Q: The target is a 3'-5' exonuclease from Zophobas morio: MSECRMRLRSSVTDEEKLEQIKQKKIKEEEKLNRPFIKYKGKIKYIRDFVECAIACDGLIKLADDAPDVLVVGFDIEWPFSFQTGSGKAALIQISPDLQSCILIQISDLKSLPKGLAVFLAHPKVRITGVNIKNDIRKLSRDFSGFDAERIIENCVDSGVLANKILPVQQRWSMAKLVGYLLKMDISKDNKVRMSKWHVSPLSKEQILYAATDAYASLLLYVTLKEREKSGENKLDP

The starting nanobody, numbered sequentially rather than by an antibody scheme, is: QVQLQESGGGLVQAGGSLRLSCAASGSNSDINLGGWYRQAPGKQREFVAISVGGTTNYAGSVKGRFTISRDNAKNTVYLQMNSLEPEDTAVYYCNVLKGTGLYWGQGTQVTVSA

Predicted complex (target, then binder):
Amino acid sequence: MSECRMRLRSSVTDEEKLEQIKQKKIKEEEKLNRPFIKYKGKIKYIRDFVECAIACDGLIKLADDAPDVLVVGFDIEWPFSFQTGSGKAALIQISPDLQSCILIQISDLKSLPKGLAVFLAHPKVRITGVNIKNDIRKLSRDFSGFDAERIIENCVDSGVLANKILPVQQRWSMAKLVGYLLKMDISKDNKVRMSKWHVSPLSKEQILYAATDAYASLLLYVTLKEREKSGENKLDP
Amino acid sequence: QVQLQESGGGLVQAGGSLRLSCAASGSNSDINLGGWYRQAPGKQREFVAISVGGTTNYAGSVKGRFTISRDNAKNTVYLQMNSLEPEDTAVYYCNVLKGTGLYWGQGTQVTVSA
């Protein structure tokens, strides 16, 4: 039994090794050359309380009208300084679909409309993103009126979902998920990422960065659900 | 509710070209993601091409020969396949994201003869 492997394994192994090395090199070059995902849909940048209240009412109606659940991409931004630490959440991004993104400059608002908390806690709403529960906890620390525990029940963490659906389990970052599922990269430009999110109006670069993160969160969710469906669909002769 | 109709597959000689089409119906939403995958006999499905928000990427084995495109007015994703090789022989599957729904085609056979 053991002697039978020497000749065949050696010959086949050498050719398979060369092909494996070649394929590994090709895959590594593909990772280095991935294009950046960019959001190209509609962006509504809100700096006014009344506009915010109207947008939140619209989101609630969208959730009410959903046949089952409404899944939204979600993210927040805040300023950081070595002298003062993390500032209050300054921006909320919500993608209710893949063609629209709402940015709320909450640092410009003296108070948040109650509709925002109602929307996030809505029984038909699911809020998806990477490390999403930490974002909700920060929002609840920075502003009153959020039932953090209720909203966290609506959260769908992208990494947790990926580990449930994909054959590979690991600690997923946004960039890793975008690369694995979409064959793309996502910008981590430190000048934008670590910018002054509380100083409005935001630049075009800040607006695009923020919208892209919320968009990507929703896109990853939909793509993960496709993987789940695809496995079922391909089993039937 | 979205339905996909794939077309454009068939038999072609090496060096030839084919254009695959994947037409989506049943929704007013734009196509936000279009992708092409392929599965050769005895192999696992592999990535070929993807278009996300107008940004495209390709598997290394098809880069420079294949082009993915979208026509949102026709709700169609295309794969232009040039300089075909026998190793491109496979069942080709499209997928399409419209709204929040991601849909797969049934597959179309592409056969490249030497």
């Amino acid at each position: 039994m053991s002697e039978c492997r020497m000749r065949l394994r050696s010959s086949v192994t050498d050719e398979e090794k060369l092909e494996q090395i070649k394929q590994k090199k090709i895959k590594e070059e593909e990772k280095l050359n991935r294009p950046f995902i960019k959001y190209k849909g509609k962006i509504k940048y809100i700096r006014d309380f009344v506009e915010c209240a109207i947008a939140c009412d619209g989101l609630i109606k969208l959730a009410d009208d959903a046949p089952d659940v409404l899944v939204v991409g979600f993210d927040i931004e805040w300023p950081f300084s070595f002298q003062t630490g993390s500032g209050k959440a300054a921006l909320i991004q919500i993608s209710p679909d893949l063609q629209s993104c709402i940015l709320i400059q909450i640092s410009d608002l003296k108070s948040l409309p109650k509709g925002l908390a109602v929307f996030l806690a809505h029984p038909k709403v699911r809020i998806t993103g990477v490390n999403i529960k930490n974002d909700i906890r920060k929002l609840s620390r920075d502003f009153s009126g959020f039932d953090a525990e209720r909203i966290i029940e609506n959260c769908v963490d992208s990494g947790v979902l990926a580990n449930k659906i994909l054959p590979v389990q690991q600690r997923w970052s946004m960039a890793k998920l975008v690369g694995y599922l979409l064959k793309m990269d996502i910008s981590k430009d430190n000048k934008v990422r670590m910018s002054k999110w509380h100083v409005s109006p935001l630049s075009k670069e800040q607006i695009l960065y923020a919208a892209t993160d919320a968009y990507a969160s929703l896109l990853l969710y939909v793509t993960l659900k496709e993987r789940e469906k695809s496995g079922e669909n391909k089993l039937d002769p | 509710q979205v339905q996909l109709q794939e077309s454009g597959g068939g038999l072609v000689q090496a060096g030839g070209s084919l254009r695959l089409s994947c037409a989506a119906s049943g929704s007013n939403s734009d196509i936000n993601l279009g992708g092409w995958y392929r599965q050769a006999p005895g192999k696992q499905r592999e990535f070929v091409a993807i278009s996300v928000g107008g940004t495209t990427n390709y598997a290394g084995s098809v880069k420079g020969r294949f082009t993915i495109s979208r026509d949102n007015a026709k709700n169609t994703v295309y794969l232009q396949m040039n300089s075909l090789e026998p190793e491109d022989t496979a069942v080709y599957y499209c997928n399409v994201l419209k709204g929040t729904g991601l849909y797969w085609g049934q597959g179309t056979q592409v056969t490249v003869s030497a």

All structures and changes in binding here are computed predictions, with no measurement to confirm them.

What does S29F/D30R/G53D do to the nanobody?

A: Predicted affinity rises, and this mutant becomes the parent sequence. In CDR2, Gly53 only grazes target Lys40 and Tyr215, whereas Asp53 hydrogen-bonds to Tyr215 and, through its backbone, to Lys40. In CDR1, position 29 still has no steady contact, and Arg30 just brushes target Gln99. The new hydrogen bonds are a plausible cause, though no substitution is tested alone.

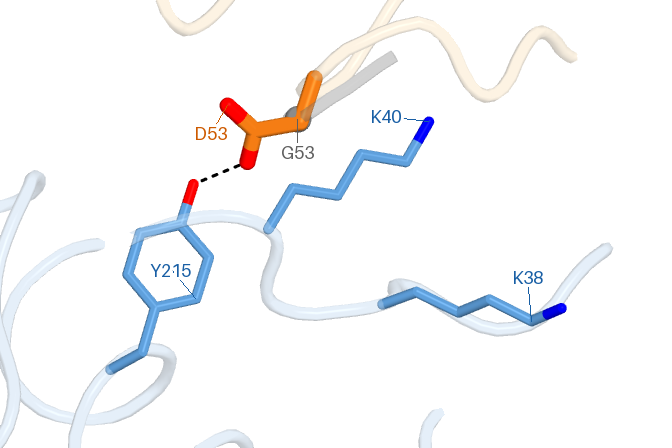
G53D beside target Lys38, Lys40 and Tyr215, with the old side chain gray, the new one orange and target residues blue. Throughout, dashed lines are the polar contacts of just the one model drawn; only those that persist from model to model count as bonds in the text.

Q: What about L102D/Y103Q in CDR3?

A: Predicted affinity falls sharply. Binder Leu102 rests against Thr223 and Glu226 on a target helix, while Tyr103 has no lasting contact. The mutant cannot be placed reliably on the target, perhaps because aspartate replaces hydrophobic packing with a negative charge near Glu226.

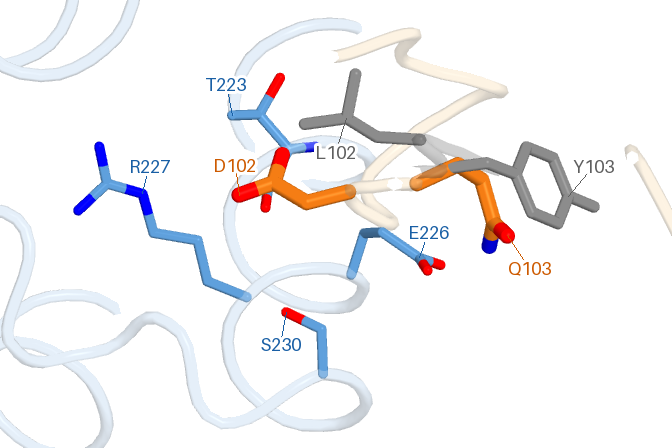
L102D/Y103Q overlaid on the parent pose, near target Thr223, Glu226, Arg227 and Ser230.

Q: How does N57L/L97H compare?

A: It is far inferior by the score, with no dependable binding pose. In CDR2, Asn57 lies against target Pro35 and Met184 and hydrogen-bonds to the Lys183 backbone, which a leucine side chain cannot do. In CDR3, Leu97 touches target Leu98 and Val222, a nonpolar patch that may suit histidine poorly.

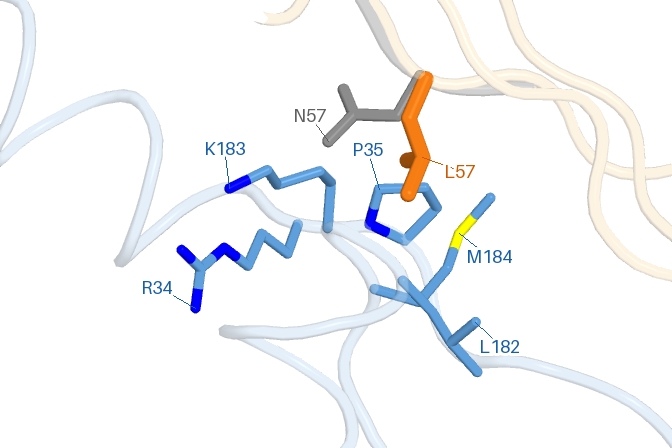
N57L overlaid on the parent pose, near target Pro35, Lys183 and Met184.

Q: And T56W/L97A?

A: Predicted affinity rises greatly, and both substitutions are carried forward. In CDR2, Trp56 only skims target Pro35 and Met184, as threonine does. Ala97 gives up leucine's packing for light contact with target Leu98 and Leu219.

Elsewhere, binder Phe29 settles against target Asp97 and Gln99, and the Arg30 backbone hydrogen-bonds to Gln99. Binder Asn32 loses its bond to Gln99, and Asn57 its packing against target Met184. A smaller residue at 97 may let CDR1 seat differently, but the local contacts do not explain so large a gain.

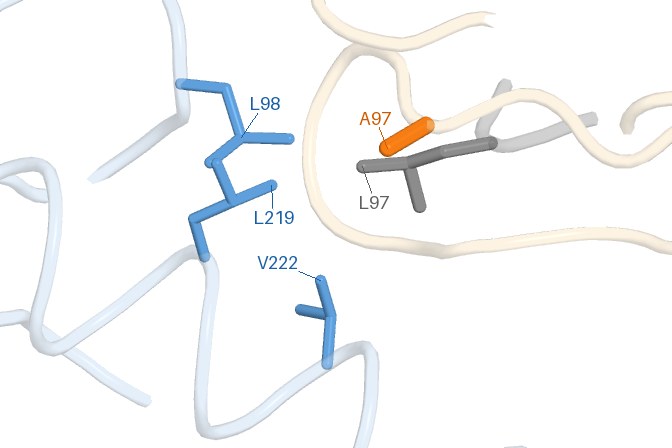
L97A with target Leu98, Leu219 and Val222.

Q: What follows from T55Y/G101L?

A: A steep fall in predicted affinity. Thr55 in CDR2 sits against target Pro35, and Gly101 in CDR3 grazes target Leu98 and Val222. The mutant yields no trustworthy complex, possibly because one or both larger side chains lack room.

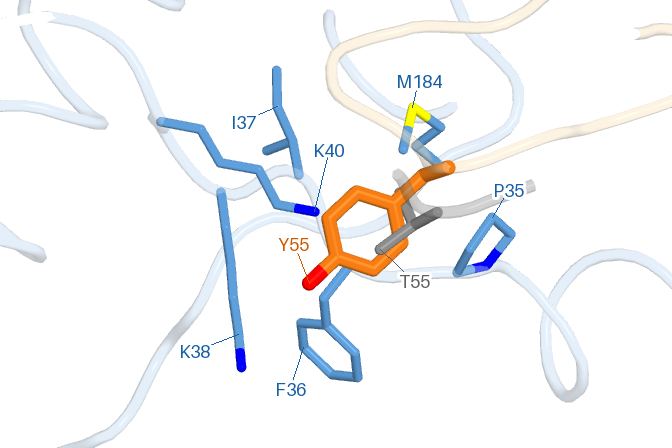
T55Y with target Pro35, Phe36, Ile37 and Met184.

Q: How does I50D/G99F/L102S fare?

A: By the score it is far inferior, and its placement is uncertain. In the parent sequence, Ile50 of CDR2 meets target Leu182, Gly99 of CDR3 shares a backbone-to-backbone hydrogen bond with target Leu98, and Leu102 covers target Val222, Thr223 and Glu226. Polar replacements probably weaken both packing sites, and phenylalanine may distort the loop.

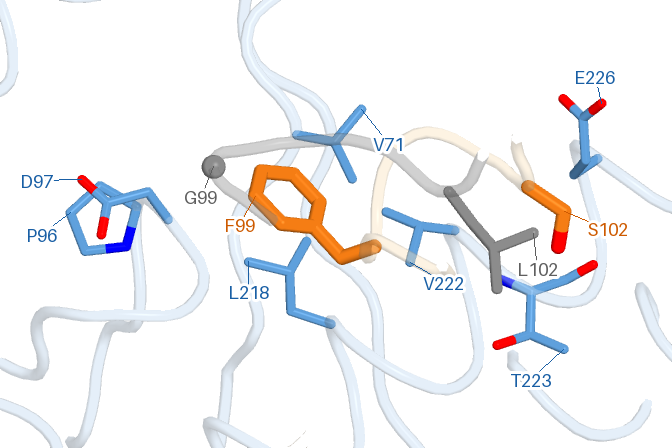
G99F/L102S overlaid on the parent pose, near target Pro96, Asp97, Val222, Thr223 and Glu226.

Q: What happens with G54Q/A59N in CDR2?

A: Predicted affinity falls a long way, and no pose is convincing. Binder Gly54 and Ala59 only brush target Lys40 and Glu30, respectively, so the contacts explain little. The loop may depend on glycine's backbone freedom.

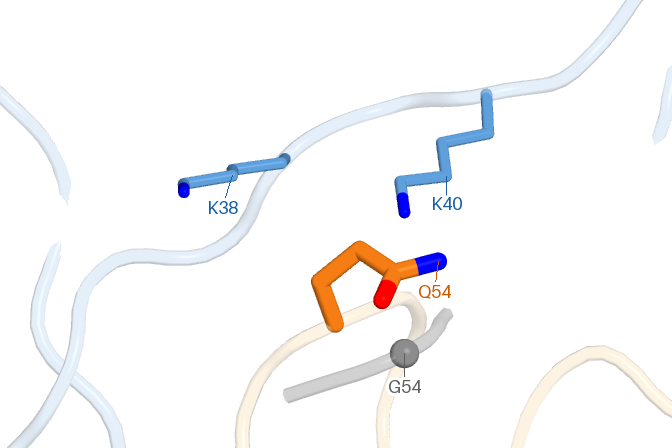
G54Q overlaid on the parent pose, near target Lys38 and Lys40.

Q: What is the effect of R30L/W56Y?

A: Predicted affinity is essentially unchanged, so the parent sequence stays. Leu30 keeps both the packing and the backbone hydrogen bond with target Gln99, suggesting that arginine's charge is dispensable. Tyr56, like tryptophan, hardly reaches target Pro35 and Met184.

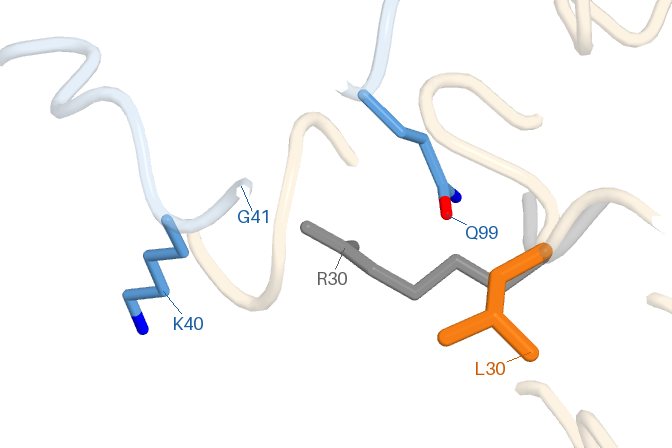
R30L with target Lys40, Gly41 and Gln99.

Q: And I50M/G99N?

A: This mutant is far inferior by the score and has no reliable pose. Methionine is hydrophobic but may not reproduce branched Ile50's fit against target Leu182. Alternatively, adding a side chain at binder position 99 may disturb the backbone bond to target Leu98.

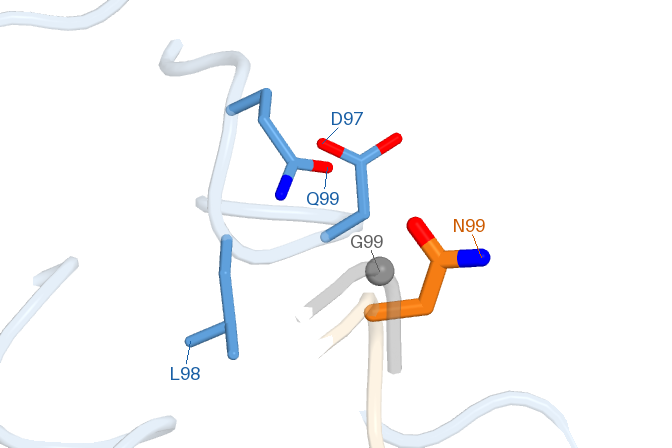
G99N with target Asp97, Leu98 and Gln99.

Q: Where does F29L/I50Y land?

A: Far below the parent sequence in predicted affinity. Binder Phe29 leans on target Asp97 and Gln99, and Ile50 on target Leu182, but the mutant's contacts cannot be assigned with confidence. Tyrosine may be too bulky for the space beside Leu182.

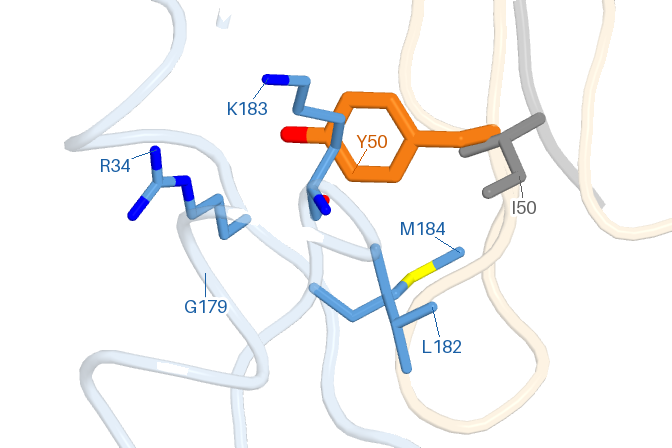
I50Y overlaid on the parent pose, near target Arg34, Leu182, Lys183 and Met184.

Q: What does F29S/L102M give?

A: It is superior by the score and becomes the parent sequence. The restored Ser29 keeps contact with target Gln99 but loses Asp97. Met102 lies against the same target residues as leucine: Val222, Thr223 and Glu226. Its flexible, nonpolar chain may follow the helix more closely, though the contacts do not show which substitution helps.

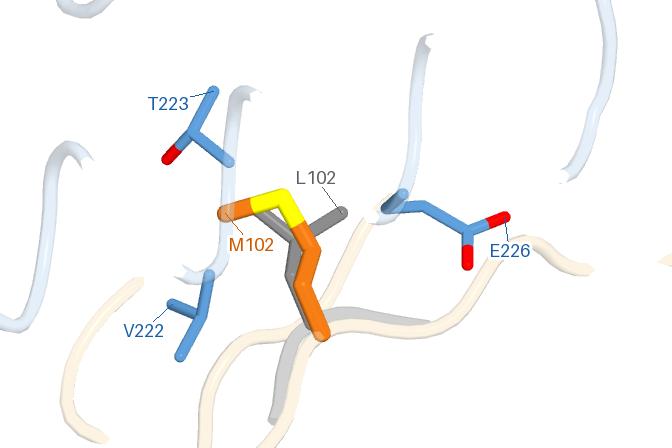
L102M with target Val222, Thr223 and Glu226.

Q: How about N32H/L33P in CDR1?

A: Predicted affinity falls heavily, leaving no credible pose. Binder Asn32 nestles against target Leu98 and hydrogen-bonds to its backbone, while Leu33 contacts target Leu219. Histidine may not match that bond's geometry, and proline could both shorten the hydrophobic reach and strain the backbone.

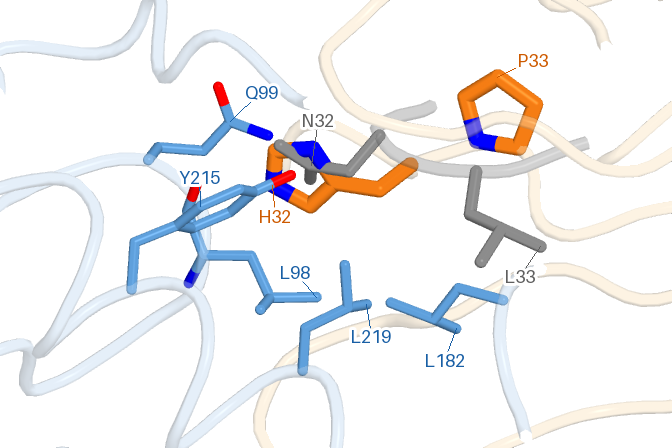
N32H/L33P overlaid on the parent pose, near target Leu98, Gln99, Tyr215 and Leu219.

Q: R30D/D53G restores two starting residues. What is the result?

A: It is inferior by the score, so Arg30 and Asp53 stay. Asp30 keeps the backbone bond to target Gln99 but loses the packing, and Gly53 gives up both the hydrogen bond and the packing with target Tyr215. Elsewhere, framework Arg45 trades its salt bridge with target Glu232 for a backbone bond to Asp236, and binder Asn57 regains target Met184. This supports the pair's value without separating the two.

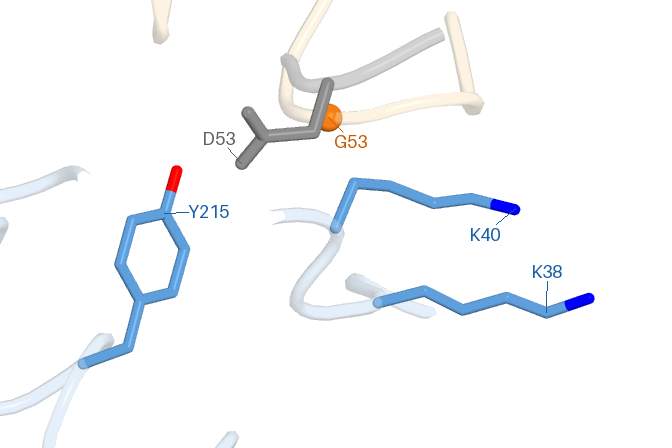
D53G with target Lys38, Lys40 and Tyr215.

Q: And N57E/G99Y?

A: Predicted affinity falls steeply, and the binding mode is unresolved. Unlike binder Asn57, glutamate cannot donate a side-chain hydrogen bond to the backbone of target Lys183. Tyrosine may also block the close approach that Gly99 makes to target Leu98.

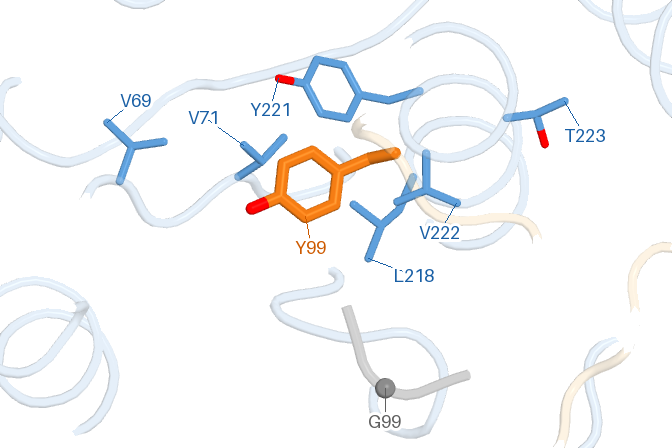
G99Y overlaid on the parent pose, near target Val71, Leu218, Tyr221 and Val222.

Q: Which design comes out best overall?

A: The one carrying D30R/G53D/T56W/L97A/L102M, whose predicted affinity is far above that of the start: QVQLQESGGGLVQAGGSLRLSCAASGSNSRINLGGWYRQAPGKQREFVAISVDGTWNYAGSVKGRFTISRDNAKNTVYLQMNSLEPEDTAVYYCNVAKGTGMYWGQGTQVTVSA

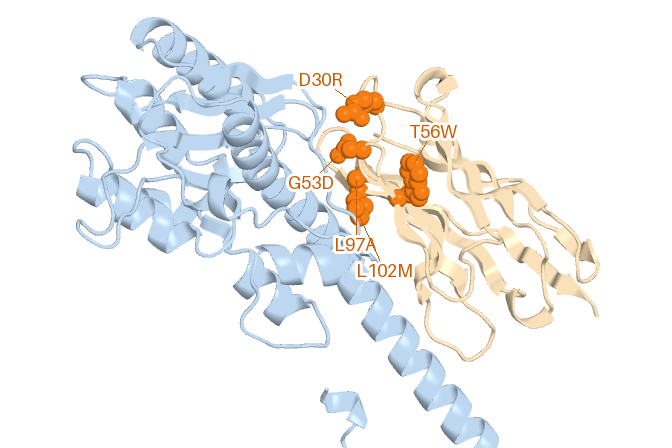
The final complex, with the target pale blue, the binder pale orange and side chains that differ from the start as orange spheres.

Q: What does this target want from a binder?

A: The predictions favor nonpolar side chains of moderate size at the packing sites. Naming the binder first, these are Leu33 on Leu219, Ile50 on Leu182, Val52 on Ile37 and Met184, and Met102 along Val222, Thr223 and Glu226. They also favor hydrogen bonds from Asp53 to Tyr215, from Asn32 and Gly99 to the Leu98 backbone, from Asn57 to the Lys183 backbone, and from the backbone of position 30, where arginine or leucine serves, to Gln99. The framework adds Phe47 on Lys183, Trp104 on Glu226 and a salt bridge from Arg45 to Glu232. A small Ala97 is favored in combination with Trp56.

They disfavor replacing binder Ile50, Asn57 or the Asn32–Leu33 pair, enlarging Gly54, Gly99 or Gly101, and putting a short polar residue at 102. Each warning is an inference from mutants carrying several substitutions at once.